The target is a DUF3303 domain-containing protein from Pseudomonadota, and the sequence used here may be one domain of it. The binder is an antibody Fv.

Target sequence: MYFFAEHRHTGATCFSKDESKTVLFDNLITEANEHGVKIHQFLKCAPEHRFFFVLEAEDYQAIHNFFQQVFTLGDIEIVPAISAL

Starting design: VH: EVQLQESGPSLVKPSQTLSLTCSVTGDSVTSGEWSWIRKFPGNKLEYMGYINQNGKTLYHPSLKSRISITRDTSKNQHYLQLSSVTTEDTATYYCANRLLRYWGEGTLVTVSA VL: DIVLTQSPATLSVTPGDSVSLSCRASQSVITSLHWYQQKSHESPRLLIKYATQSLSGIPSRFSGSGSGTDFTLSINSVETEDFGMYFCQQRQGWPYTFGGGTKLEIK

Here is the predicted structure of the unmutated complex.
Amino acid sequence: MYFFAEHRHTGATCFSKDESKTVLFDNLITEANEHGVKIHQFLKCAPEHRFFFVLEAEDYQAIHNFFQQVFTLGDIEIVPAISAL
Amino acid sequence: EVQLQESGPSLVKPSQTLSLTCSVTGDSVTSGEWSWIRKFPGNKLEYMGYINQNGKTLYHPSLKSRISITRDTSKNQHYLQLSSVTTEDTATYYCANRLLRYWGEGTLVTVSA
Amino acid sequence: DIVLTQSPATLSVTPGDSVSLSCRASQSVITSLHWYQQKSHESPRLLIKYATQSLSGIPSRFSGSGSGTDFTLSINSVETEDFGMYFCQQRQGWPYTFGGGTKLEIK
């Protein structure tokens, strides 16, 4: 299944200078396979405090486990999708 | 199988730079993401830092001013440099992949005058 | 830093005994808690990843449980080859940290 996801935080809650938090987003890349998640795209729109993901996984449980480490760093919207390509 | 092997000096003098090489061989799905760990006398383990697939590094805060992790992907090697060593840096040094699935054999480095 | 506290520090047992090793985190690591074995003169060996997931080739007598702050490594019917050090490790917080270890030794 494909999923489109967006992480969002604000300028007031920005953590770009906090290595204890930025490492968790690096972990998403490194640990994706451990959670059964394939990252097709991971795009950072840093000026807007928005990160975008195109993901593939078997089910929502895999996506939940993948994002769990970053749940407290901002809001995450997750939308199941079908590839048009 | 992935195999990692540390190489470098076993004795380093205080104030010098400790330099170690990790050679990676075999089939690896973890290429490009490497780490260094050290084990002090008394069984204390410390994750020193890593280098990501894209070359980004992150270091233990206590080491940040004196550590450098680099790589040469054409040689399947990654490197540790630790400057201004003291006797407190005496430890067994391990290279590993970032997620610590694969470990080198470890090399004891003694810092002594 | 997230402190991992392992207990007991030393566990003396007879082969055939079943044992449990504890790892407590100073704050939640969710399930990013991993167990390693280190025998004398060897490098650490990953036994259990993400609290409960056994690696291929690890004897079935090893199992992991827990989430959040309290984690357990269980060894059912200890064998003579199991004596050595056991470490937990977390990757939820930076820096990544290890517990102080539990020494499993023959009684």

The site is mostly helical. Along the stretch from Glu19 to His35, the acidic Glu19, Asp26, Glu31 and Glu34 lie among the nonpolar Val23, Leu24 and Ile29 and the polar Asn27 and Thr30. Gln68, in another helical segment, and Gln69, in a loop, also belong to the site.

Heavy-chain residues carry the prefix H:, light-chain residues L:, and target residues none. Numbering is sequential along each chain rather than by an antibody scheme. All structures and effects on binding described here are a model's predictions, and none has been measured.

## Step 1: H:Glu33Met

On this prediction, H:Glu33Met would leave binding about the same. In CDR-H1, H:Glu33 rests against Thr30 and hydrogen-bonds to it, whereas methionine only grazes that residue. Meanwhile, H:Tyr50 gains a hydrogen bond to Asp26, and both it and H:Arg98 settle against the aspartate, which may offset the loss. The starting design remains the best design so far.

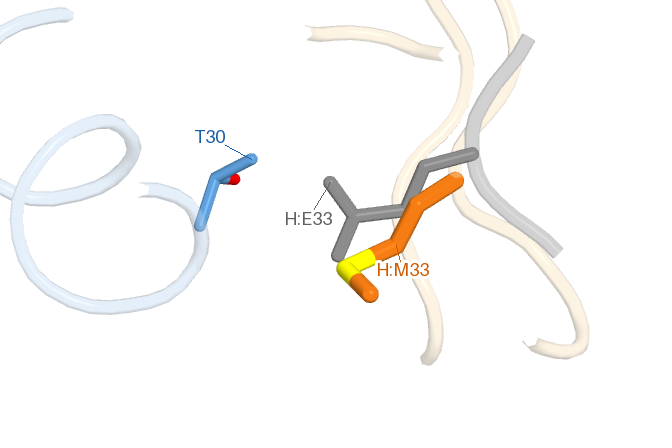
H:Glu33Met beside Thr30, with the old side chain in gray, the new one in orange and the target's residues in blue. The close-ups each come from a single predicted structure, whose polar contacts are dashed; the text follows the consensus of the predictions, so the two can differ.

## Step 2: H:Leu99Val and L:Gln92Tyr

With H:Leu99Val and L:Gln92Tyr, predicted binding weakens. In CDR-H3, H:Leu99 lies across Thr30, Glu31 and Glu34, but the shorter valine scarcely reaches Thr30 and Glu31. In CDR-L3, tyrosine lies against Leu24 and Gln69 without the hydrogen bond that L:Gln92 makes to the Gln69 backbone. Either loss could be responsible, and neither edit is kept.

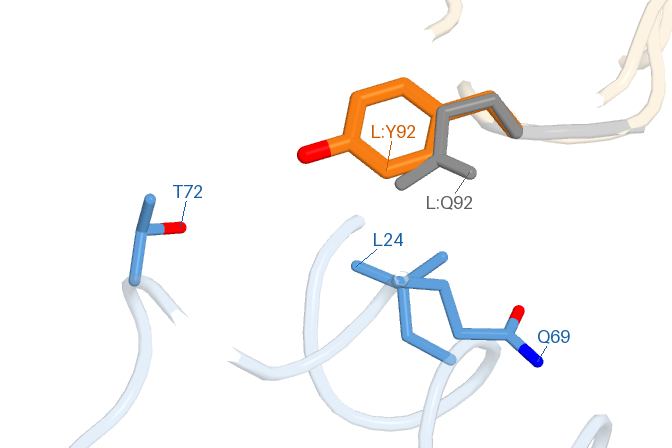
L:Gln92Tyr with Leu24, Gln69 and Thr72.

## Step 3: H:Glu33Ile

In the model, H:Glu33Ile renders the binder far less sticky toward the target. The variant has no reliable pose, so its contacts cannot be read. Since methionine is tolerated here, losing the hydrogen bond to Thr30 seems an insufficient explanation. Glutamate and methionine are both flexible and unbranched near the backbone, while isoleucine branches at its first side-chain carbon and may fit poorly. H:Glu33 stays.

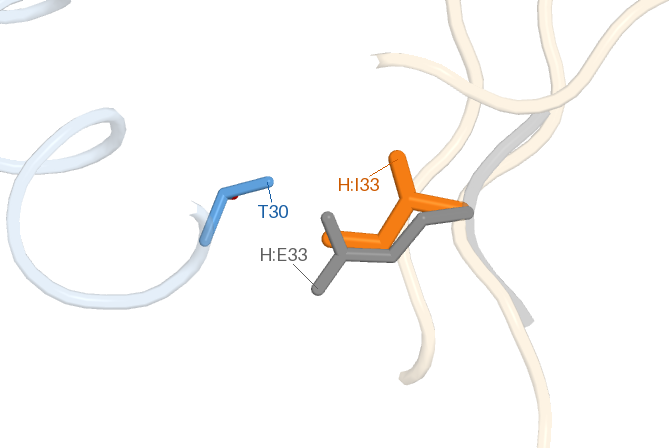
H:Glu33Ile beside Thr30.

## Step 4: H:Leu99Phe and L:Trp94Tyr

With H:Leu99Phe and L:Trp94Tyr, engagement with the target likely fades sharply. Again the model cannot place the binder with confidence. A rigid phenyl ring may crowd the surface that leucine covers from Thr30 to Glu34, or tyrosine may cover Val23 less well than the larger tryptophan of CDR-L3. These possibilities cannot be separated, and both edits are dropped.

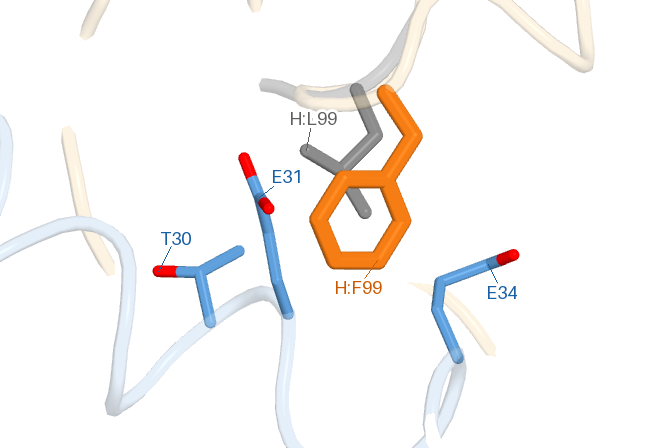
H:Leu99Phe with Thr30, Glu31 and Glu34.

## Step 5: L:Ile30Val and L:Gly93Leu

On this prediction, L:Ile30Val and L:Gly93Leu would make binding weaker. Valine in CDR-L1 still meets Gln68, as isoleucine does. Leucine in CDR-L3 reaches Ser20, where glycine has no lasting contact with the target. The contacts therefore do not explain the decline, although replacing glycine could restrict the loop's backbone. The pair is set aside.

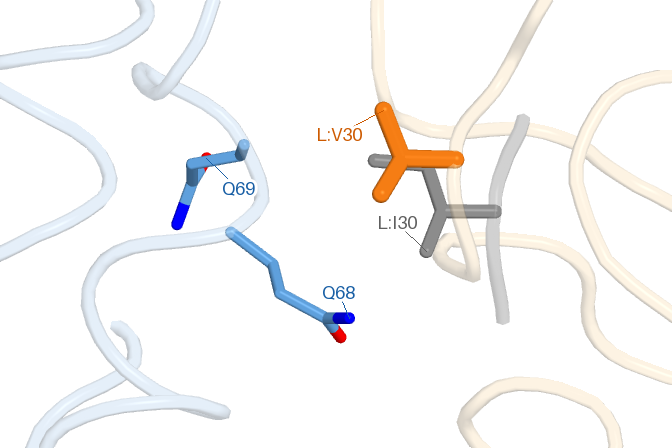
L:Ile30Val with Gln68 and Gln69.

## Step 6: L:Tyr50Thr

With L:Tyr50Thr, binding is expected to weaken. This CDR-L2 tyrosine spreads its ring over Glu31, Glu34 and His35 and hydrogen-bonds to Glu31. Threonine also has a hydroxyl, but is much shorter and holds no persistent contact with the target. H:Leu99 loses touch with Glu34 as well. New contacts elsewhere, at Val23 and Asp26, apparently cannot make up for uncovering this end of the site, and the tyrosine stays.

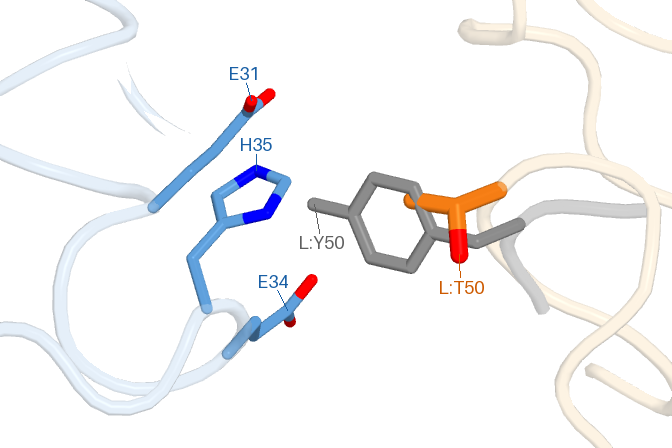
L:Tyr50Thr with Glu31, Glu34 and His35.

## Step 7: H:Leu99Asn and L:Gln92His

In the model, H:Leu99Asn and L:Gln92His render the binder less sticky toward the target. Asparagine only brushes Thr30 and Glu34, where leucine sits snugly. Histidine touches Leu24 and Gln69 but lacks the hydrogen bond to the Gln69 backbone. As in step 2, looser contact at H:99 comes together with a ring at L:92, so the cost cannot be assigned to either. Neither is carried forward.

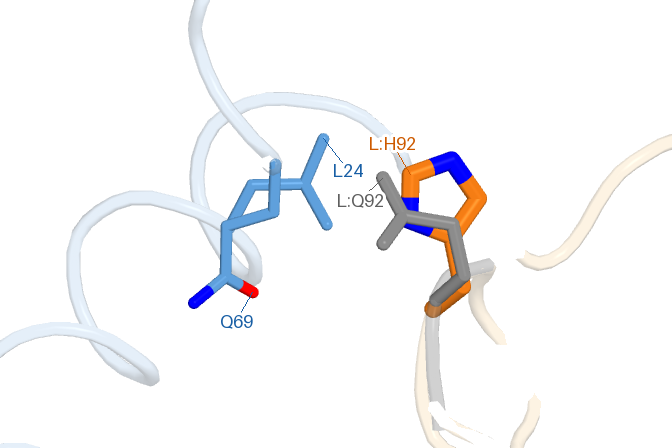
L:Gln92His with Leu24 and Gln69.

## Step 8: H:Thr57Ile and L:Gln92Asn

With H:Thr57Ile and L:Gln92Asn, engagement with the target likely intensifies. Neither threonine nor isoleucine at H:57, in CDR-H2, maintains contact with the target. The shorter L:Asn92 gives up the hydrogen bond to the Gln69 backbone and only skims Leu24 and Gln69.

The new contacts appear around Asp26. H:Tyr50 now leans on it and hydrogen-bonds to it, and H:Lys56 adds close contact to its existing salt bridge. The benefit may thus be indirect, through the seating of CDR-H2, though similar H:Tyr50 contacts arise in step 1 without a net gain. Neither edit can be credited alone, and both enter the new best design so far.

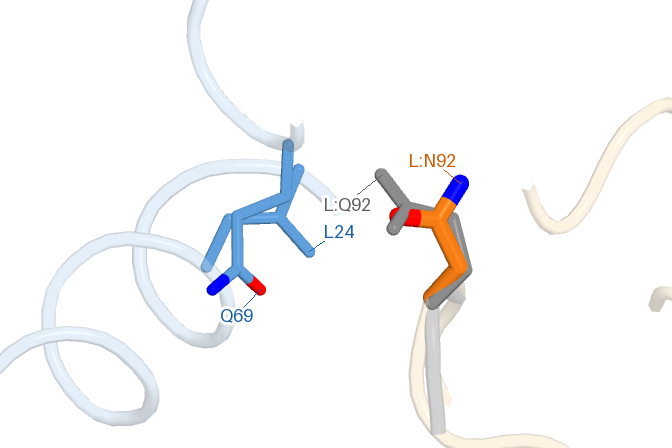
L:Gln92Asn with Leu24 and Gln69.

## Step 9: H:Leu99Asp and L:Tyr50Phe

On this prediction, H:Leu99Asp and L:Tyr50Phe would make little difference to binding. Aspartate keeps contact with Thr30 but brings a negative charge near Glu34. Phenylalanine still covers Glu31 and Glu34, while losing the hydrogen bond and the contact with His35. L:Lys49 draws closer to Glu34, and H:Glu33 fits less closely against Thr30.

Set beside step 6, this suggests that the ring at L:50 matters more than its hydroxyl. It also shows that leucine is not strictly required at H:99, although one edit could be masking the other. The best design so far is unchanged.

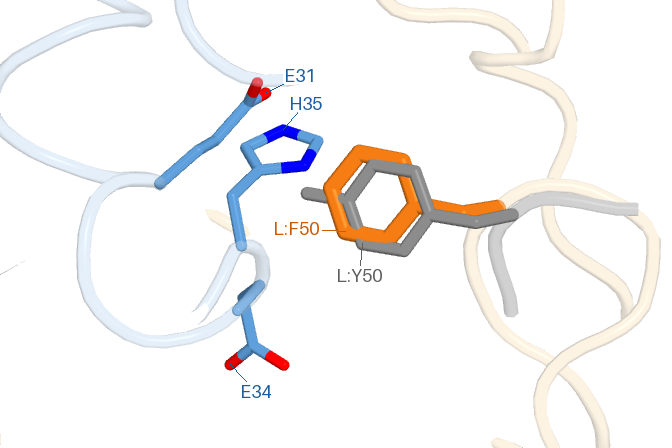
L:Tyr50Phe with Glu31, Glu34 and His35.

## Step 10: H:Tyr50Asp and H:Lys56Asn

With H:Tyr50Asp and H:Lys56Asn, predicted binding weakens greatly. No trustworthy pose emerges for the variant. Both original CDR-H2 residues hold Asp26, the lysine through a salt bridge and the tyrosine through a hydrogen bond, with its ring also covering Val23. The edits remove a positive charge and add a negative one next to an acidic surface, which plausibly turns attraction into repulsion. Their separate costs are unknown, and both are discarded.

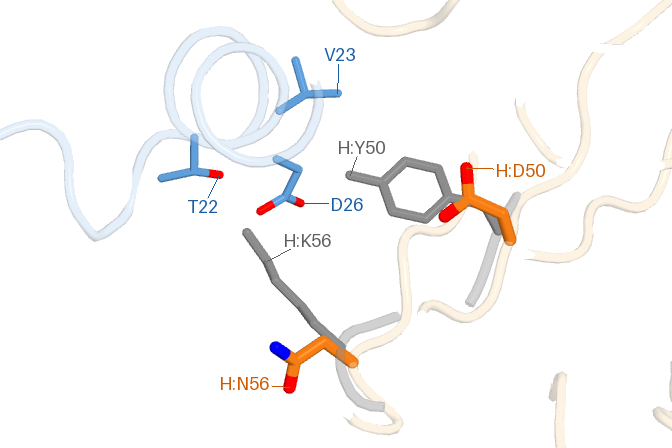
H:Lys56Asn and H:Tyr50Asp with Thr22, Val23 and Asp26, the variant laid onto the earlier design's pose.

## Step 11: H:Leu58Phe

In the model, H:Leu58Phe renders the binder no more or less sticky toward the target. Like leucine, phenylalanine in this CDR-H2 position rests on Glu19 and Val23, but the pose shifts. H:Tyr50 loses its hold on Val23 and Asp26. In exchange, H:Asn52 hydrogen-bonds to Asp26, and H:Gln53 bonds to the Asp26 backbone and touches Thr30. The larger side chain seems to trade one arrangement for a comparable one, and leucine is retained.

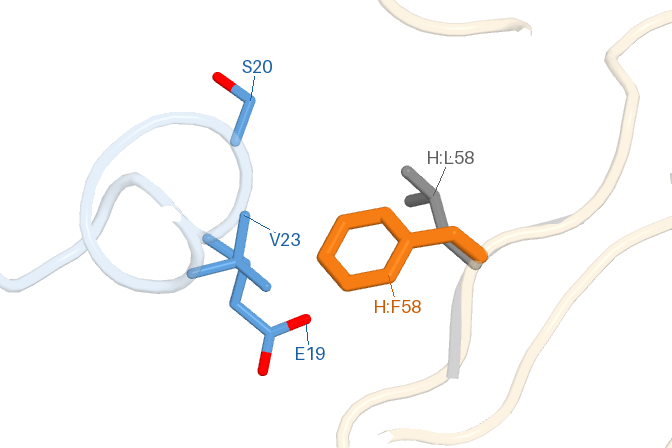
H:Leu58Phe with Glu19, Ser20 and Val23, the old binder laid onto the new pose.

## Step 12: H:Tyr59Pro and L:Tyr96Phe

With H:Tyr59Pro and L:Tyr96Phe, engagement with the target likely remains steady. Proline in CDR-H2 gives up the tyrosine's faint contact with Glu19. Phenylalanine in CDR-L3 stays against Val23 but cannot hydrogen-bond to Asn27. H:Tyr50 and H:Lys56 also sit less closely against Asp26. The edits could each be neutral or could cancel, and the pair is not adopted.

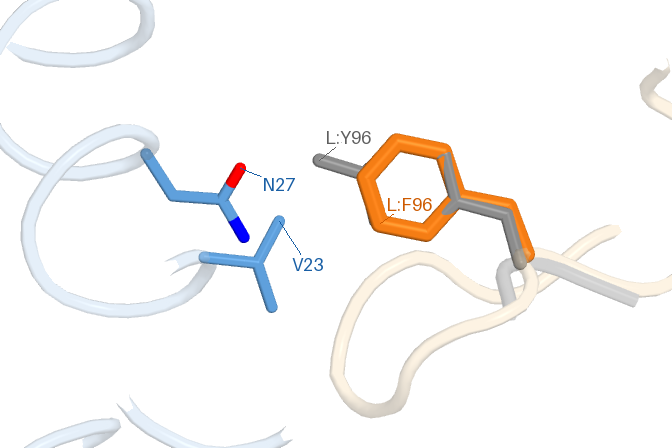
L:Tyr96Phe with Val23 and Asn27.

## Step 13: L:Tyr96Phe

On this prediction, L:Tyr96Phe alone would make binding stronger. The ring keeps its contact with Val23, and the hydrogen bond to Asn27 disappears, with no new contact to explain the gain. One possibility is that burying the hydroxyl costs more in lost hydration than its bond repays, especially as H:Arg98 and the L:Arg91 backbone already pair with Asn27.

The comparison also suggests that H:Tyr59Pro cancels this benefit in step 12, perhaps by disturbing CDR-H2 near Asp26. This variant becomes the best design so far.

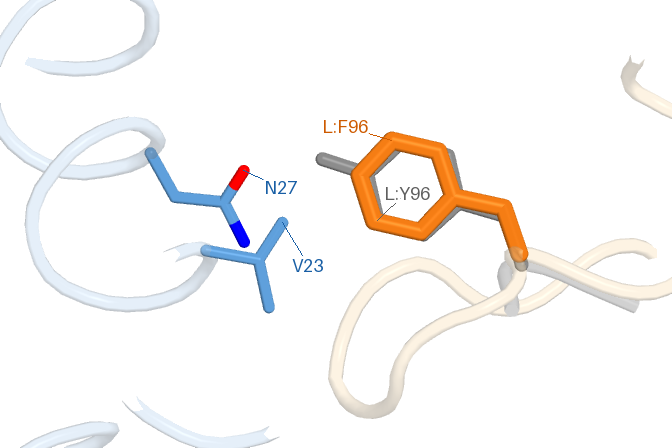
L:Tyr96Phe, as a single edit, with Val23 and Asn27.

## Step 14: H:Asn52Trp

With H:Asn52Trp, computed binding weakens. In the best design so far, this CDR-H2 asparagine hydrogen-bonds to Thr30. Tryptophan instead lies against Asp26 and Ile29, while H:Tyr50 and H:Lys56 lose their close fit against Asp26. The bulky ring appears to displace its neighbors as well as forfeit the bond. New hydrogen bonds from L:Arg91 and L:Asn92 to Gln69 do not seem to compensate, so the asparagine stays.

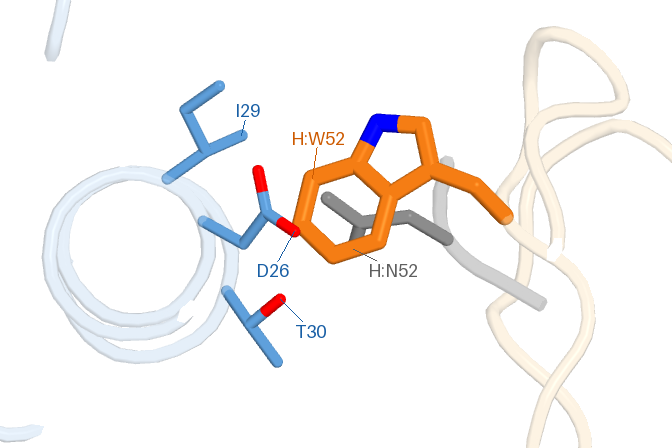
H:Asn52Trp with Asp26, Ile29 and Thr30.

## Step 15: L:Asn92Tyr and L:Phe96Tyr

In the model, L:Asn92Tyr and L:Phe96Tyr render the binder much less sticky toward the target. L:Tyr92 presses against Leu24 and Gln69, which asparagine only skims. L:Tyr96 regains the hydrogen bond to Asn27 but leaves Val23. In addition, L:Arg91 loses its salt bridge with Glu31, and H:Tyr50 loosens against Asp26.

Reversing step 13 probably accounts for part of the decline. A ring at L:92 may add to it by shifting the adjacent arginine, though that edit is never tested alone. Neither edit is kept.

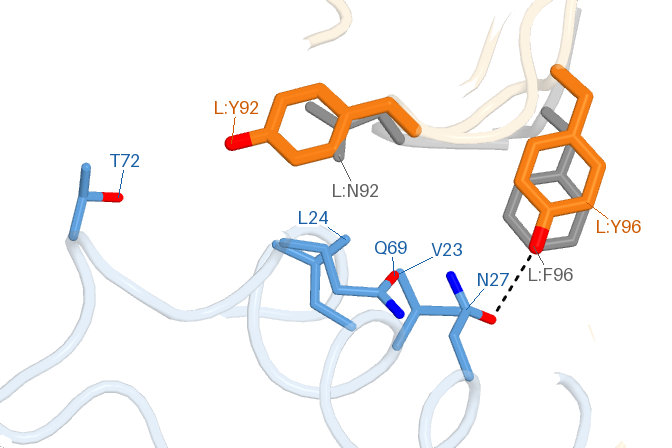
L:Asn92Tyr and L:Phe96Tyr with Val23, Leu24, Asn27, Gln69 and Thr72.

## The final design

The best design overall is that of step 13, carrying H:Thr57Ile, L:Gln92Asn and L:Tyr96Phe. It is predicted to bind far better than the starting design, and its interface is modelled with confidence.

Final design: VH: EVQLQESGPSLVKPSQTLSLTCSVTGDSVTSGEWSWIRKFPGNKLEYMGYINQNGKILYHPSLKSRISITRDTSKNQHYLQLSSVTTEDTATYYCANRLLRYWGEGTLVTVSA VL: DIVLTQSPATLSVTPGDSVSLSCRASQSVITSLHWYQQKSHESPRLLIKYATQSLSGIPSRFSGSGSGTDFTLSINSVETEDFGMYFCQQRNGWPFTFGGGTKLEIK

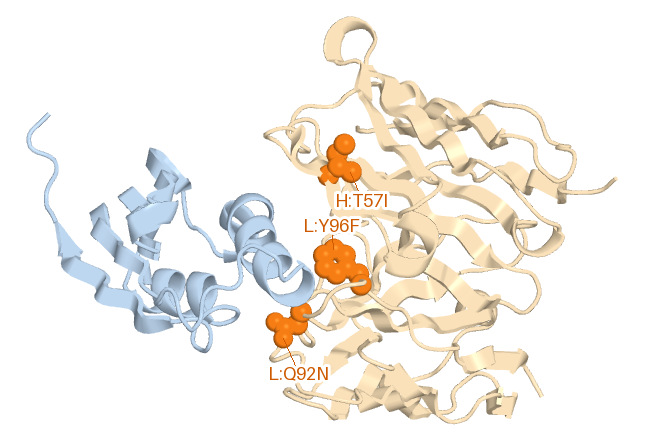
The whole final complex, with the target in pale blue, the binder in pale orange and the side chains that differ from the start as orange spheres.

## What this target wants from a binder

The predictions favor positive charges facing the acidic residues: H:Lys56 at Asp26, L:Arg91 at Glu31, and the framework residues H:Lys64 and L:Lys49 at Glu19 and Glu34. Of these, only H:Lys56 is edited, and only in a pair, so the case rests mainly on the modelled structure. In the middle of the site, H:Tyr50 hydrogen-bonds to Asp26, H:Glu33 and a compact H:Asn52 to Thr30, and H:Arg98 to Asn27 and Thr30.

Around Val23, the favored side chains are aromatic or nonpolar: H:Tyr50, H:Leu58, L:Trp94 and L:Phe96, the last doing better without a hydroxyl. Toward Glu31 and Glu34, the predictions favor an aromatic ring at L:50, and no variant replacing H:Leu99 improves on it. At the edge, L:Ile30 meets Gln68 and Gln69, and the small L:Asn92 is favored in company with H:Ile57.

The predictions argue against isoleucine at H:33, tryptophan at H:52, threonine at L:50, proline at H:59, and replacing the tyrosine and lysine at Asp26 with aspartate and asparagine. Rings at L:92 are suspect too, although they occur only alongside other edits. On this surface, an added contact or hydrogen bond does not by itself improve predicted binding, particularly when it unsettles neighbors that already hold the helix.